Interviewer: What is the target, and where is its binding site?

Designer: It is a bacterial IS200/IS605 family transposase, possibly just one domain. Our binder, a nanobody, is modelled against helices that mix hydrophobic, polar and positively charged side chains. Every structure and outcome here comes from calculation rather than experiment.

Interviewer: Here is the target sequence: MNYHLVLVTKYRHKCINNNLSSSLYQIILNICSLWKVTLNQFNHDKDHIHLLLEFTPNIGPDKFINNLKTVSFRLLRKKYSTYLYKYYWKPYFWSRSYCLISTGGASIDIIKKYIQNQNK

And the starting nanobody: QVQLQESGGGLVQPGGSLRLSCAASGFTLGDYFMSWVRQAPGEGREWVSDILPVTGATFYADSVKGRFTIARDNVKNTLYLLMDSLKSDDTAVYYCARLDVGPDADPDDFAHWGQGTQVTVSS

Predicted structure:
């Protein structure tokens, strides 16, 4: 089962630079491997990431996404604490919401609308 | 069952080097996010370094970057911290920790911790 996953930074802060993105990729690749989720694609912009994921039938997507957000936040906050403090003085990084939608059809248009509608 | 045993601490002069070891039992060390964390007297715990299970990617706190190296030996099931150019500020008890990440992990539970090994950097 193939899905698009979009995660947006809290308050849409444009804090995902190339160094932070490289660290995110490594963290996410390792989490995916532990969950036996296939990471087919990783893209970032300054305020969101877009993943192409393949789940096995036994994976609960909500549990996976919550673990991914929690672990990636913890590790990024440790490594990039001084940098991220400029954007978040409280322990934040990801918005509470996410977009998970199966591939095909109008999925790209739905993703663009989701990203455009996220609160700044 | 899960056990982490740190060793290799001691007294060194500033500029000196040490290698800490963390022998793991009850689990395969290479399957987990592993960390070194330190605690100086009267202070909270300070994260030092991580190594990631699948890719082996490493992360370091700014205070130790360029001086410390985290490594693992999956045959010996042992985590290492190679410490060079030691400073008095590095004086602390050093702990090895296993982070529970994955489908069976409780997101509110934690690290399994070792007992710690003392590193003292003194003139």
């Amino acid at each position: 089962m193939n899905y698009h996953l979009v995660l947006v930074t809290k308050y849409r802060h444009k804090c995902i630079n190339n160094n932070l993105s490289s660290s995110l990729y490594q963290i996410i690749l390792n989490i995916c491997s532990l969950w036996k989720v296939t990471l087919n694609q990783f893209n970032h912009d300054k305020d969101h990431i877009h993943l192409l994921l393949e789940f096995t039938p036994n994976i609960g997507p909500d549990k996976f996404i919550n673990n991914l957000k929690t672990v990636s936040f913890r590790l990024l906050r440790k490594k990039y604490s001084t940098y991220l403090y400029k954007y978040y003085w409280k322990p934040y990084f990801w918005s509470r919401s996410y977009c998970l939608i199966s591939t095909g059809g109008a999925s790209i248009d739905i993703i663009k609308k989701y990203i455009q509608n996220q609160n700044k | 069952q899960v056990q982490l045993q740190e060793s290799g601490g001691g007294l060194v002069q500033p500029g000196g080097s040490l290698r800490l070891s963390c022998a793991a039992s009850g689990f395969t060390l290479g399957d987990y996010f592993m960390s070194w964390v330190r605690q100086a007297p009267g202070e909270g715990r300070e994260w030092v370094s991580d190594i990631l299970p699948v890719t082996g990617a490493t992360f370091y706190a700014d205070s130790v970057k360029g001086r410390f190296t985290i490594a693992r030996d999956n045959v010996k099931n042992t985590l290492y911290l190679l410490m060079d150019s030691l400073k008095s500020d590095d004086t602390a008890v050093y702990y090895c920790a296993r982070l529970d990440v994955g489908p069976d992990a409780d997101p509110d539970d934690f690290a399994h911790w070792g007992q710690g090994t003392q590193v003292t950097v003194s003139s």

Numbering runs sequentially along each chain, with no antibody scheme. What happens with binder edits p.Leu52Phe and p.Gly102Met together?

Designer: Leu52, in the CDR2 loop, rests against target Gln26, Ile27 and Asn30; Gly102, in CDR3, grazes target Trp35 and Asn67. Predicted affinity is lower. The mutant has no reliable placement, and the extra bulk at either position could be responsible.

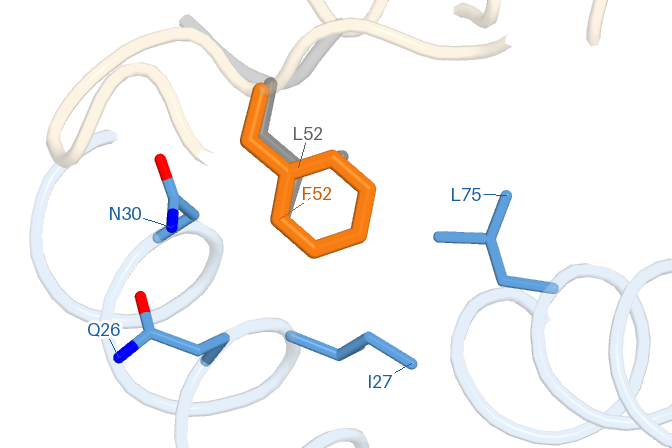
The p.Leu52Phe edit beside target Gln26, Ile27, Asn30 and Leu75, with the old side chain gray, the new one orange and target residues blue. The close-ups each come from a single predicted structure, whose polar contacts are dashed; the text counts only contacts that most of the models share.

Interviewer: And p.Thr55Tyr with p.Pro103Trp?

Designer: In CDR2, Thr55 hydrogen-bonds to target Gln26 and Asn30 and touches Leu29. In CDR3, Pro103 lies against target Trp35 and makes a backbone hydrogen bond with Lys63. The pair is predicted to be very damaging. No clear binding arrangement emerges; large aromatics may not fit where these compact residues sit.

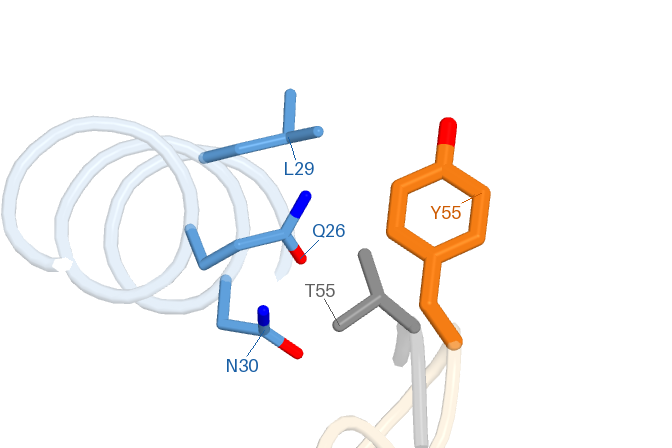
The p.Thr55Tyr edit, overlaid on the earlier design's pose, with target Gln26, Leu29 and Asn30.

Interviewer: What about p.Leu52Gln?

Designer: This replaces the leucine lying against target Gln26, Ile27 and Asn30. The modelled interaction gets much weaker. New contacts are uncertain, but a polar amide probably covers the target's hydrophobic Ile27 poorly.

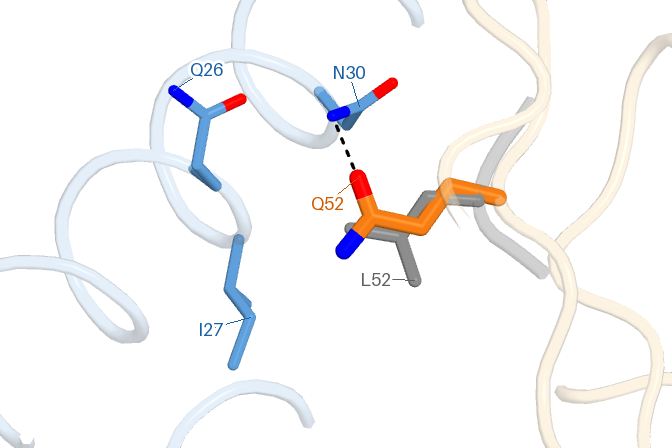
The p.Leu52Gln edit with target Gln26, Ile27 and Asn30.

Interviewer: How does p.Phe33Ile fare?

Designer: Phe33, in CDR1, contacts target Asn30, Ile31, Leu34 and Leu75. The mutant is a better predicted binder and becomes the working design, on which further edits are made. Ile33 only brushes target Val71 and Leu75, so contacts alone don't explain the gain. Perhaps a compact side chain lets neighboring loops settle better.

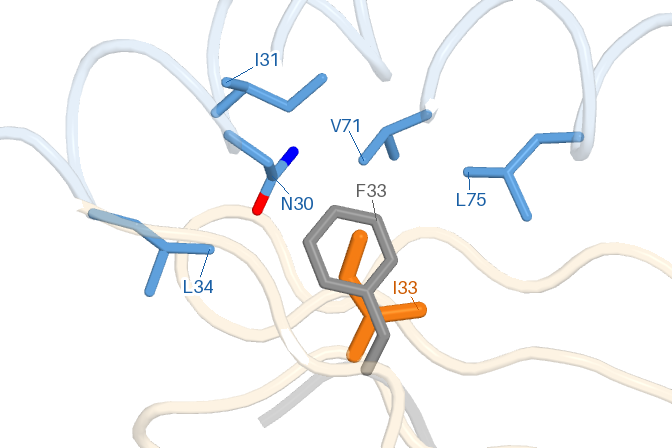
The p.Phe33Ile edit with target Asn30, Ile31, Leu34, Val71 and Leu75.

Interviewer: What does p.Leu52Phe do alone on that background?

Designer: Leu52 still meets target Gln26, Ile27 and Asn30. Its replacement is computed to be strongly unfavorable. The binder's position becomes uncertain; since phenylalanine is also hydrophobic, size or shape is the likely problem.

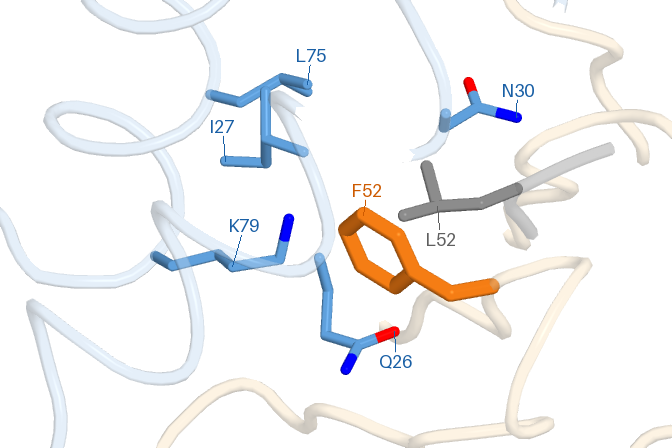
The p.Leu52Phe edit with target Gln26, Ile27, Asn30, Leu75 and Lys79.

Interviewer: And p.Phe59Leu?

Designer: Phe59, in CDR2, leans on target Ile27 and Lys79. Predicted affinity is far lower with leucine. There is no dependable model of its contacts, but it may be too small to span the surface the ring covers.

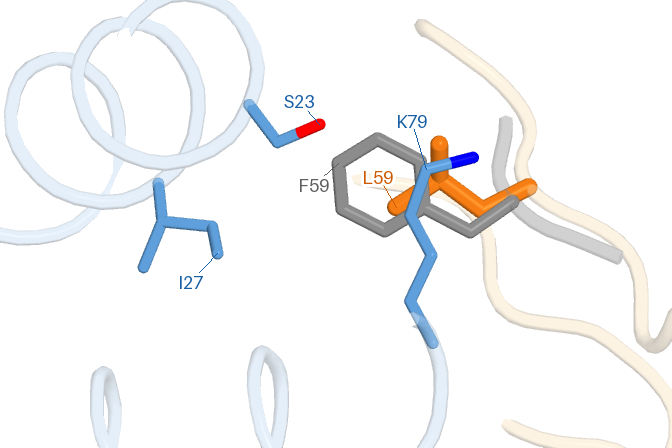
The p.Phe59Leu edit, overlaid on the earlier design's pose, with target Ser23, Ile27 and Lys79.

Interviewer: What comes of p.Phe110Arg?

Designer: In the working design, Phe110 of CDR3 sits against target Arg74. The edit is predicted to be advantageous and is kept. Arg110 finds no consistent partner, but binder Asp109 gains a salt bridge to target Arg74. The benefit may be indirect, with removal of the ring letting those opposite charges meet.

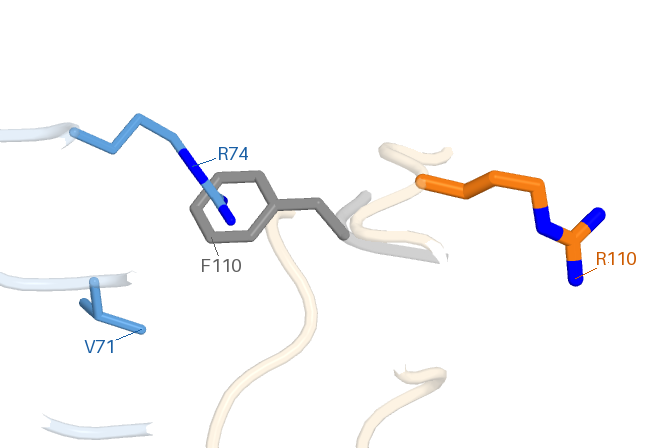
The p.Phe110Arg edit with target Val71 and Arg74.

Interviewer: With Arg110 in the binder, how does p.Leu52Phe do?

Designer: The leucine's target partners remain Gln26, Ile27 and Asn30. This mutant is a much poorer predicted binder. It lacks a convincing placement, suggesting that the CDR3 change does nothing to accommodate a ring here.

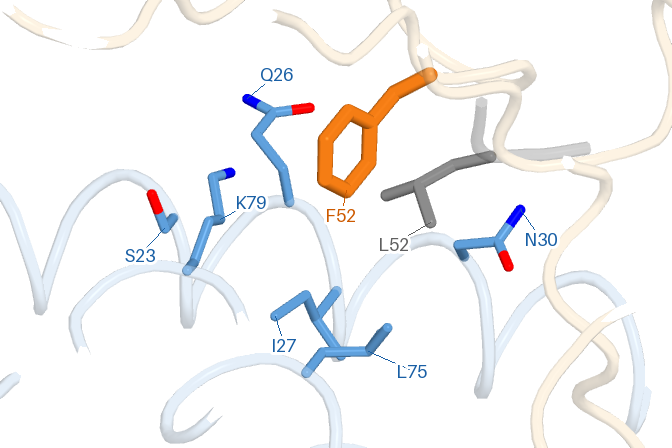
The p.Leu52Phe edit with target Ser23, Gln26, Ile27, Asn30, Leu75 and Lys79.

Interviewer: What about p.Ile33Met?

Designer: Ile33 makes only glancing contact with target Val71 and Leu75. With methionine, the modelled interaction gets far weaker. Its contacts can't be assigned, but the position seems to prefer a short, branched side chain to either a longer chain or a ring.

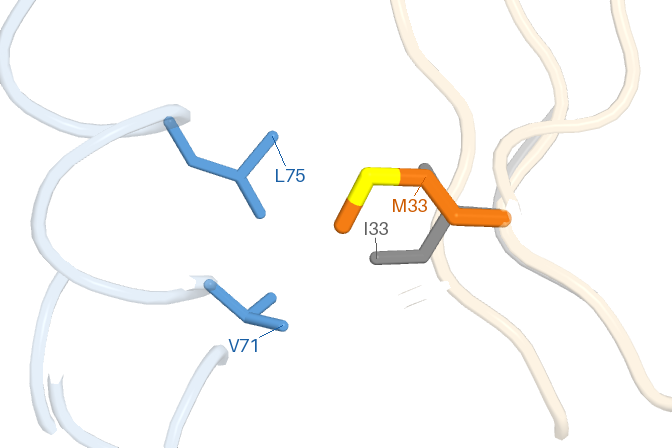
The p.Ile33Met edit, overlaid on the earlier design's pose, with target Val71 and Leu75.

Interviewer: And p.Leu99Tyr together with p.Ala111Glu?

Designer: Neither original CDR3 residue touches the target consistently. Predicted affinity is much higher, and both edits join the working design. Tyr99 lies against target Val71 and Arg74, while Glu111 contacts that arginine and takes over the salt bridge from binder Asp109. Binder Val101 gains backbone hydrogen bonds with target Trp35 and Asn67, and binder Ile33 settles against target Leu75. A broad ring and a negative charge plausibly suit arginine's flat, positive end, though neither edit can be credited alone.

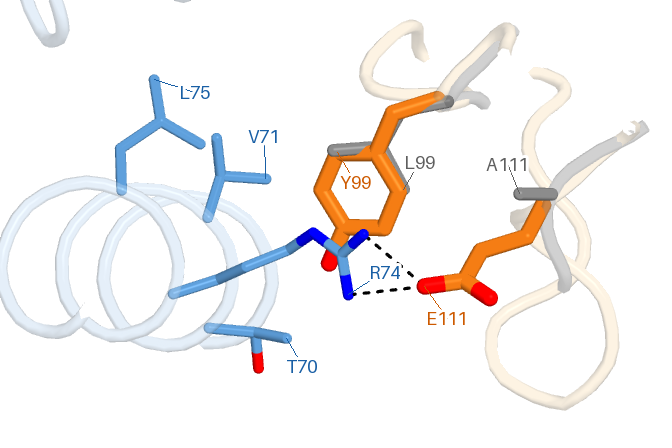
The p.Leu99Tyr and p.Ala111Glu edits with target Thr70, Val71, Arg74 and Leu75.

Interviewer: What if p.Ile33Phe and p.Arg110Phe restore those starting residues?

Designer: Ile33 touches target Leu75, and Arg110 now hydrogen-bonds to target Asn67. The double reversion is computed to be highly unfavorable. Phe33 meets target Ile27, Asn30 and Leu75, and Phe110 meets target Arg74. Binder Asp50 switches its salt bridge from target Lys78 to Lys79, while binder Leu52 and Pro53 lose target Ile27 and Leu34, respectively. Some contacts appear elsewhere, but one or both rings may push CDR2 out of position.

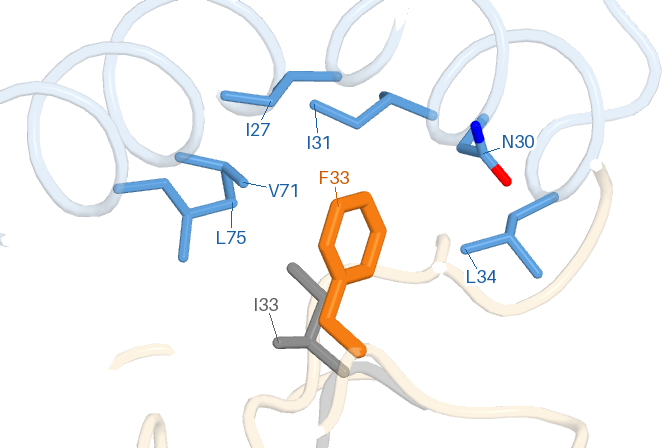
The p.Ile33Phe edit with target Ile27, Asn30, Ile31, Leu34, Val71 and Leu75.

Interviewer: How about p.Val54Trp with p.Tyr99Asp?

Designer: Val54, in CDR2, touches target Ser33 and Leu34 and has a backbone hydrogen bond with Asn30. Tyr99 covers target Val71 and Arg74. Together the edits are predicted to be severely damaging. No trustworthy complex emerges; tryptophan may crowd the helix, aspartate may leave target Val71 uncovered, or both.

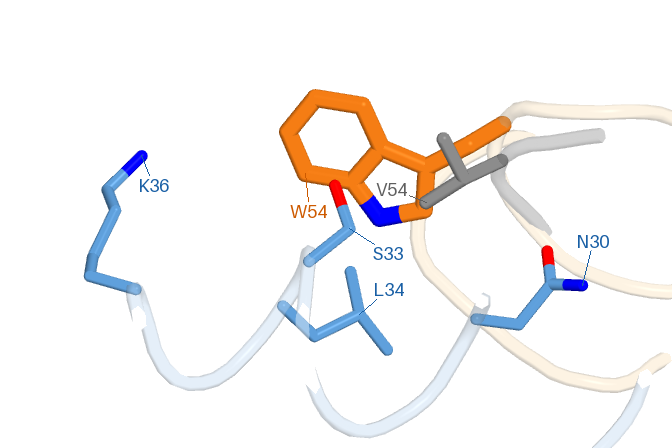
The p.Val54Trp edit, overlaid on the earlier design's pose, with target Asn30, Ser33, Leu34 and Lys36.

Interviewer: And p.Ser35Gln with p.Val54Asn?

Designer: Ser35, in CDR1, just reaches target Lys78, while Val54 sits by target Asn30, Ser33 and Leu34. This is a far poorer predicted binder. Its placement is unresolved, but glutamine could be too long, or asparagine too polar beside the target's leucine.

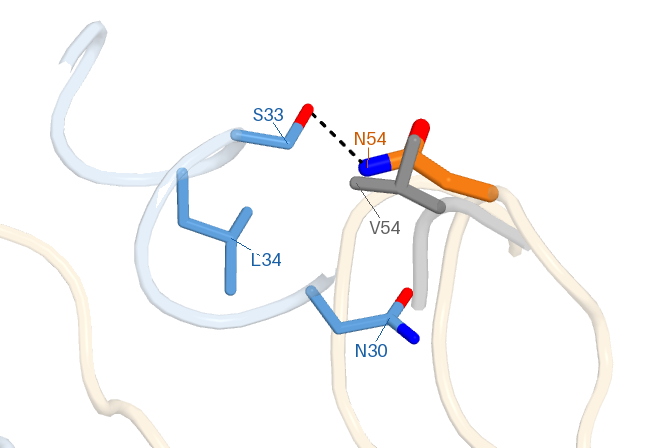
The p.Val54Asn edit with target Asn30, Ser33 and Leu34.

Interviewer: What does p.Val54Gln do by itself?

Designer: It replaces the same valine next to target Asn30, Ser33 and Leu34. Predicted affinity is much lower. The new contacts are unclear, but this isolates the position and suggests it needs a small hydrophobic side chain.

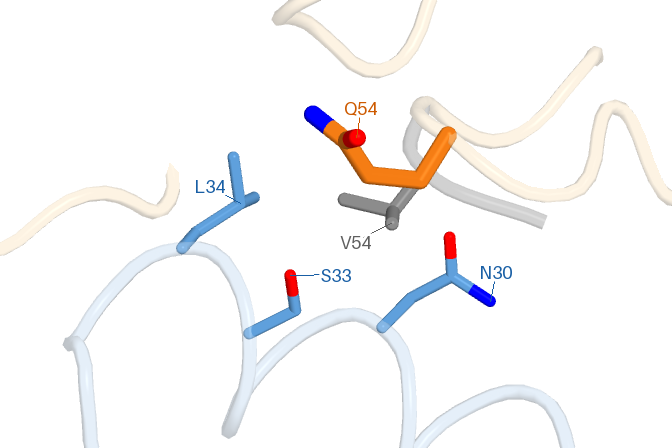
The p.Val54Gln edit with target Asn30, Ser33 and Leu34.

Interviewer: And p.Gly56Tyr?

Designer: Gly56, in CDR2, skims target Asn30. The edit is predicted to be tolerated, with about the same result, so the working design keeps glycine. Tyrosine also scarcely reaches that asparagine, and its ring probably points away from the interface.

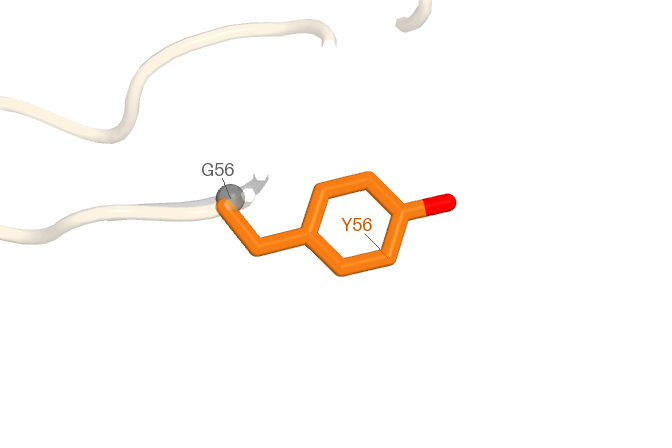
The p.Gly56Tyr edit, with no target residue near enough to draw.

Interviewer: Which design is best overall?

Designer: The one carrying p.Phe33Ile, p.Leu99Tyr, p.Phe110Arg and p.Ala111Glu. It is a far better predicted binder than the start, with a confidently modelled interface.

Its sequence is: QVQLQESGGGLVQPGGSLRLSCAASGFTLGDYIMSWVRQAPGEGREWVSDILPVTGATFYADSVKGRFTIARDNVKNTLYLLMDSLKSDDTAVYYCARYDVGPDADPDDREHWGQGTQVTVSS

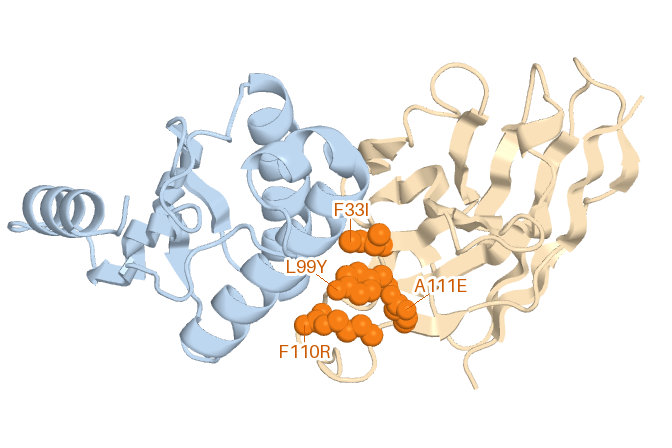
The whole final complex, with the target pale blue, the binder pale orange and side chains that differ from the start as orange spheres.

Interviewer: So what does this target want from a binder?

Designer: The predictions favor a closely fitted CDR2: leucine at 52 against target Ile27, small hydrophobic Val54 beside target Leu34, Thr55 hydrogen-bonding to target Gln26 and Asn30, and a ring at 59 reaching target Ile27 and Lys79. The binder's Trp47 and Asp50 both meet target Lys78, though neither is tested by an edit.

They also favor compact isoleucine at binder position 33, and aromatic Tyr99 with acidic Glu111 around target Arg74. Binder Val101 and Pro103 add backbone hydrogen bonds, and arginine is preferred to phenylalanine at 110.

On the binder, they argue against a ring or amide at 52, a longer or bulkier residue at 33, large or polar replacements at 54, and shrinking 59 to leucine.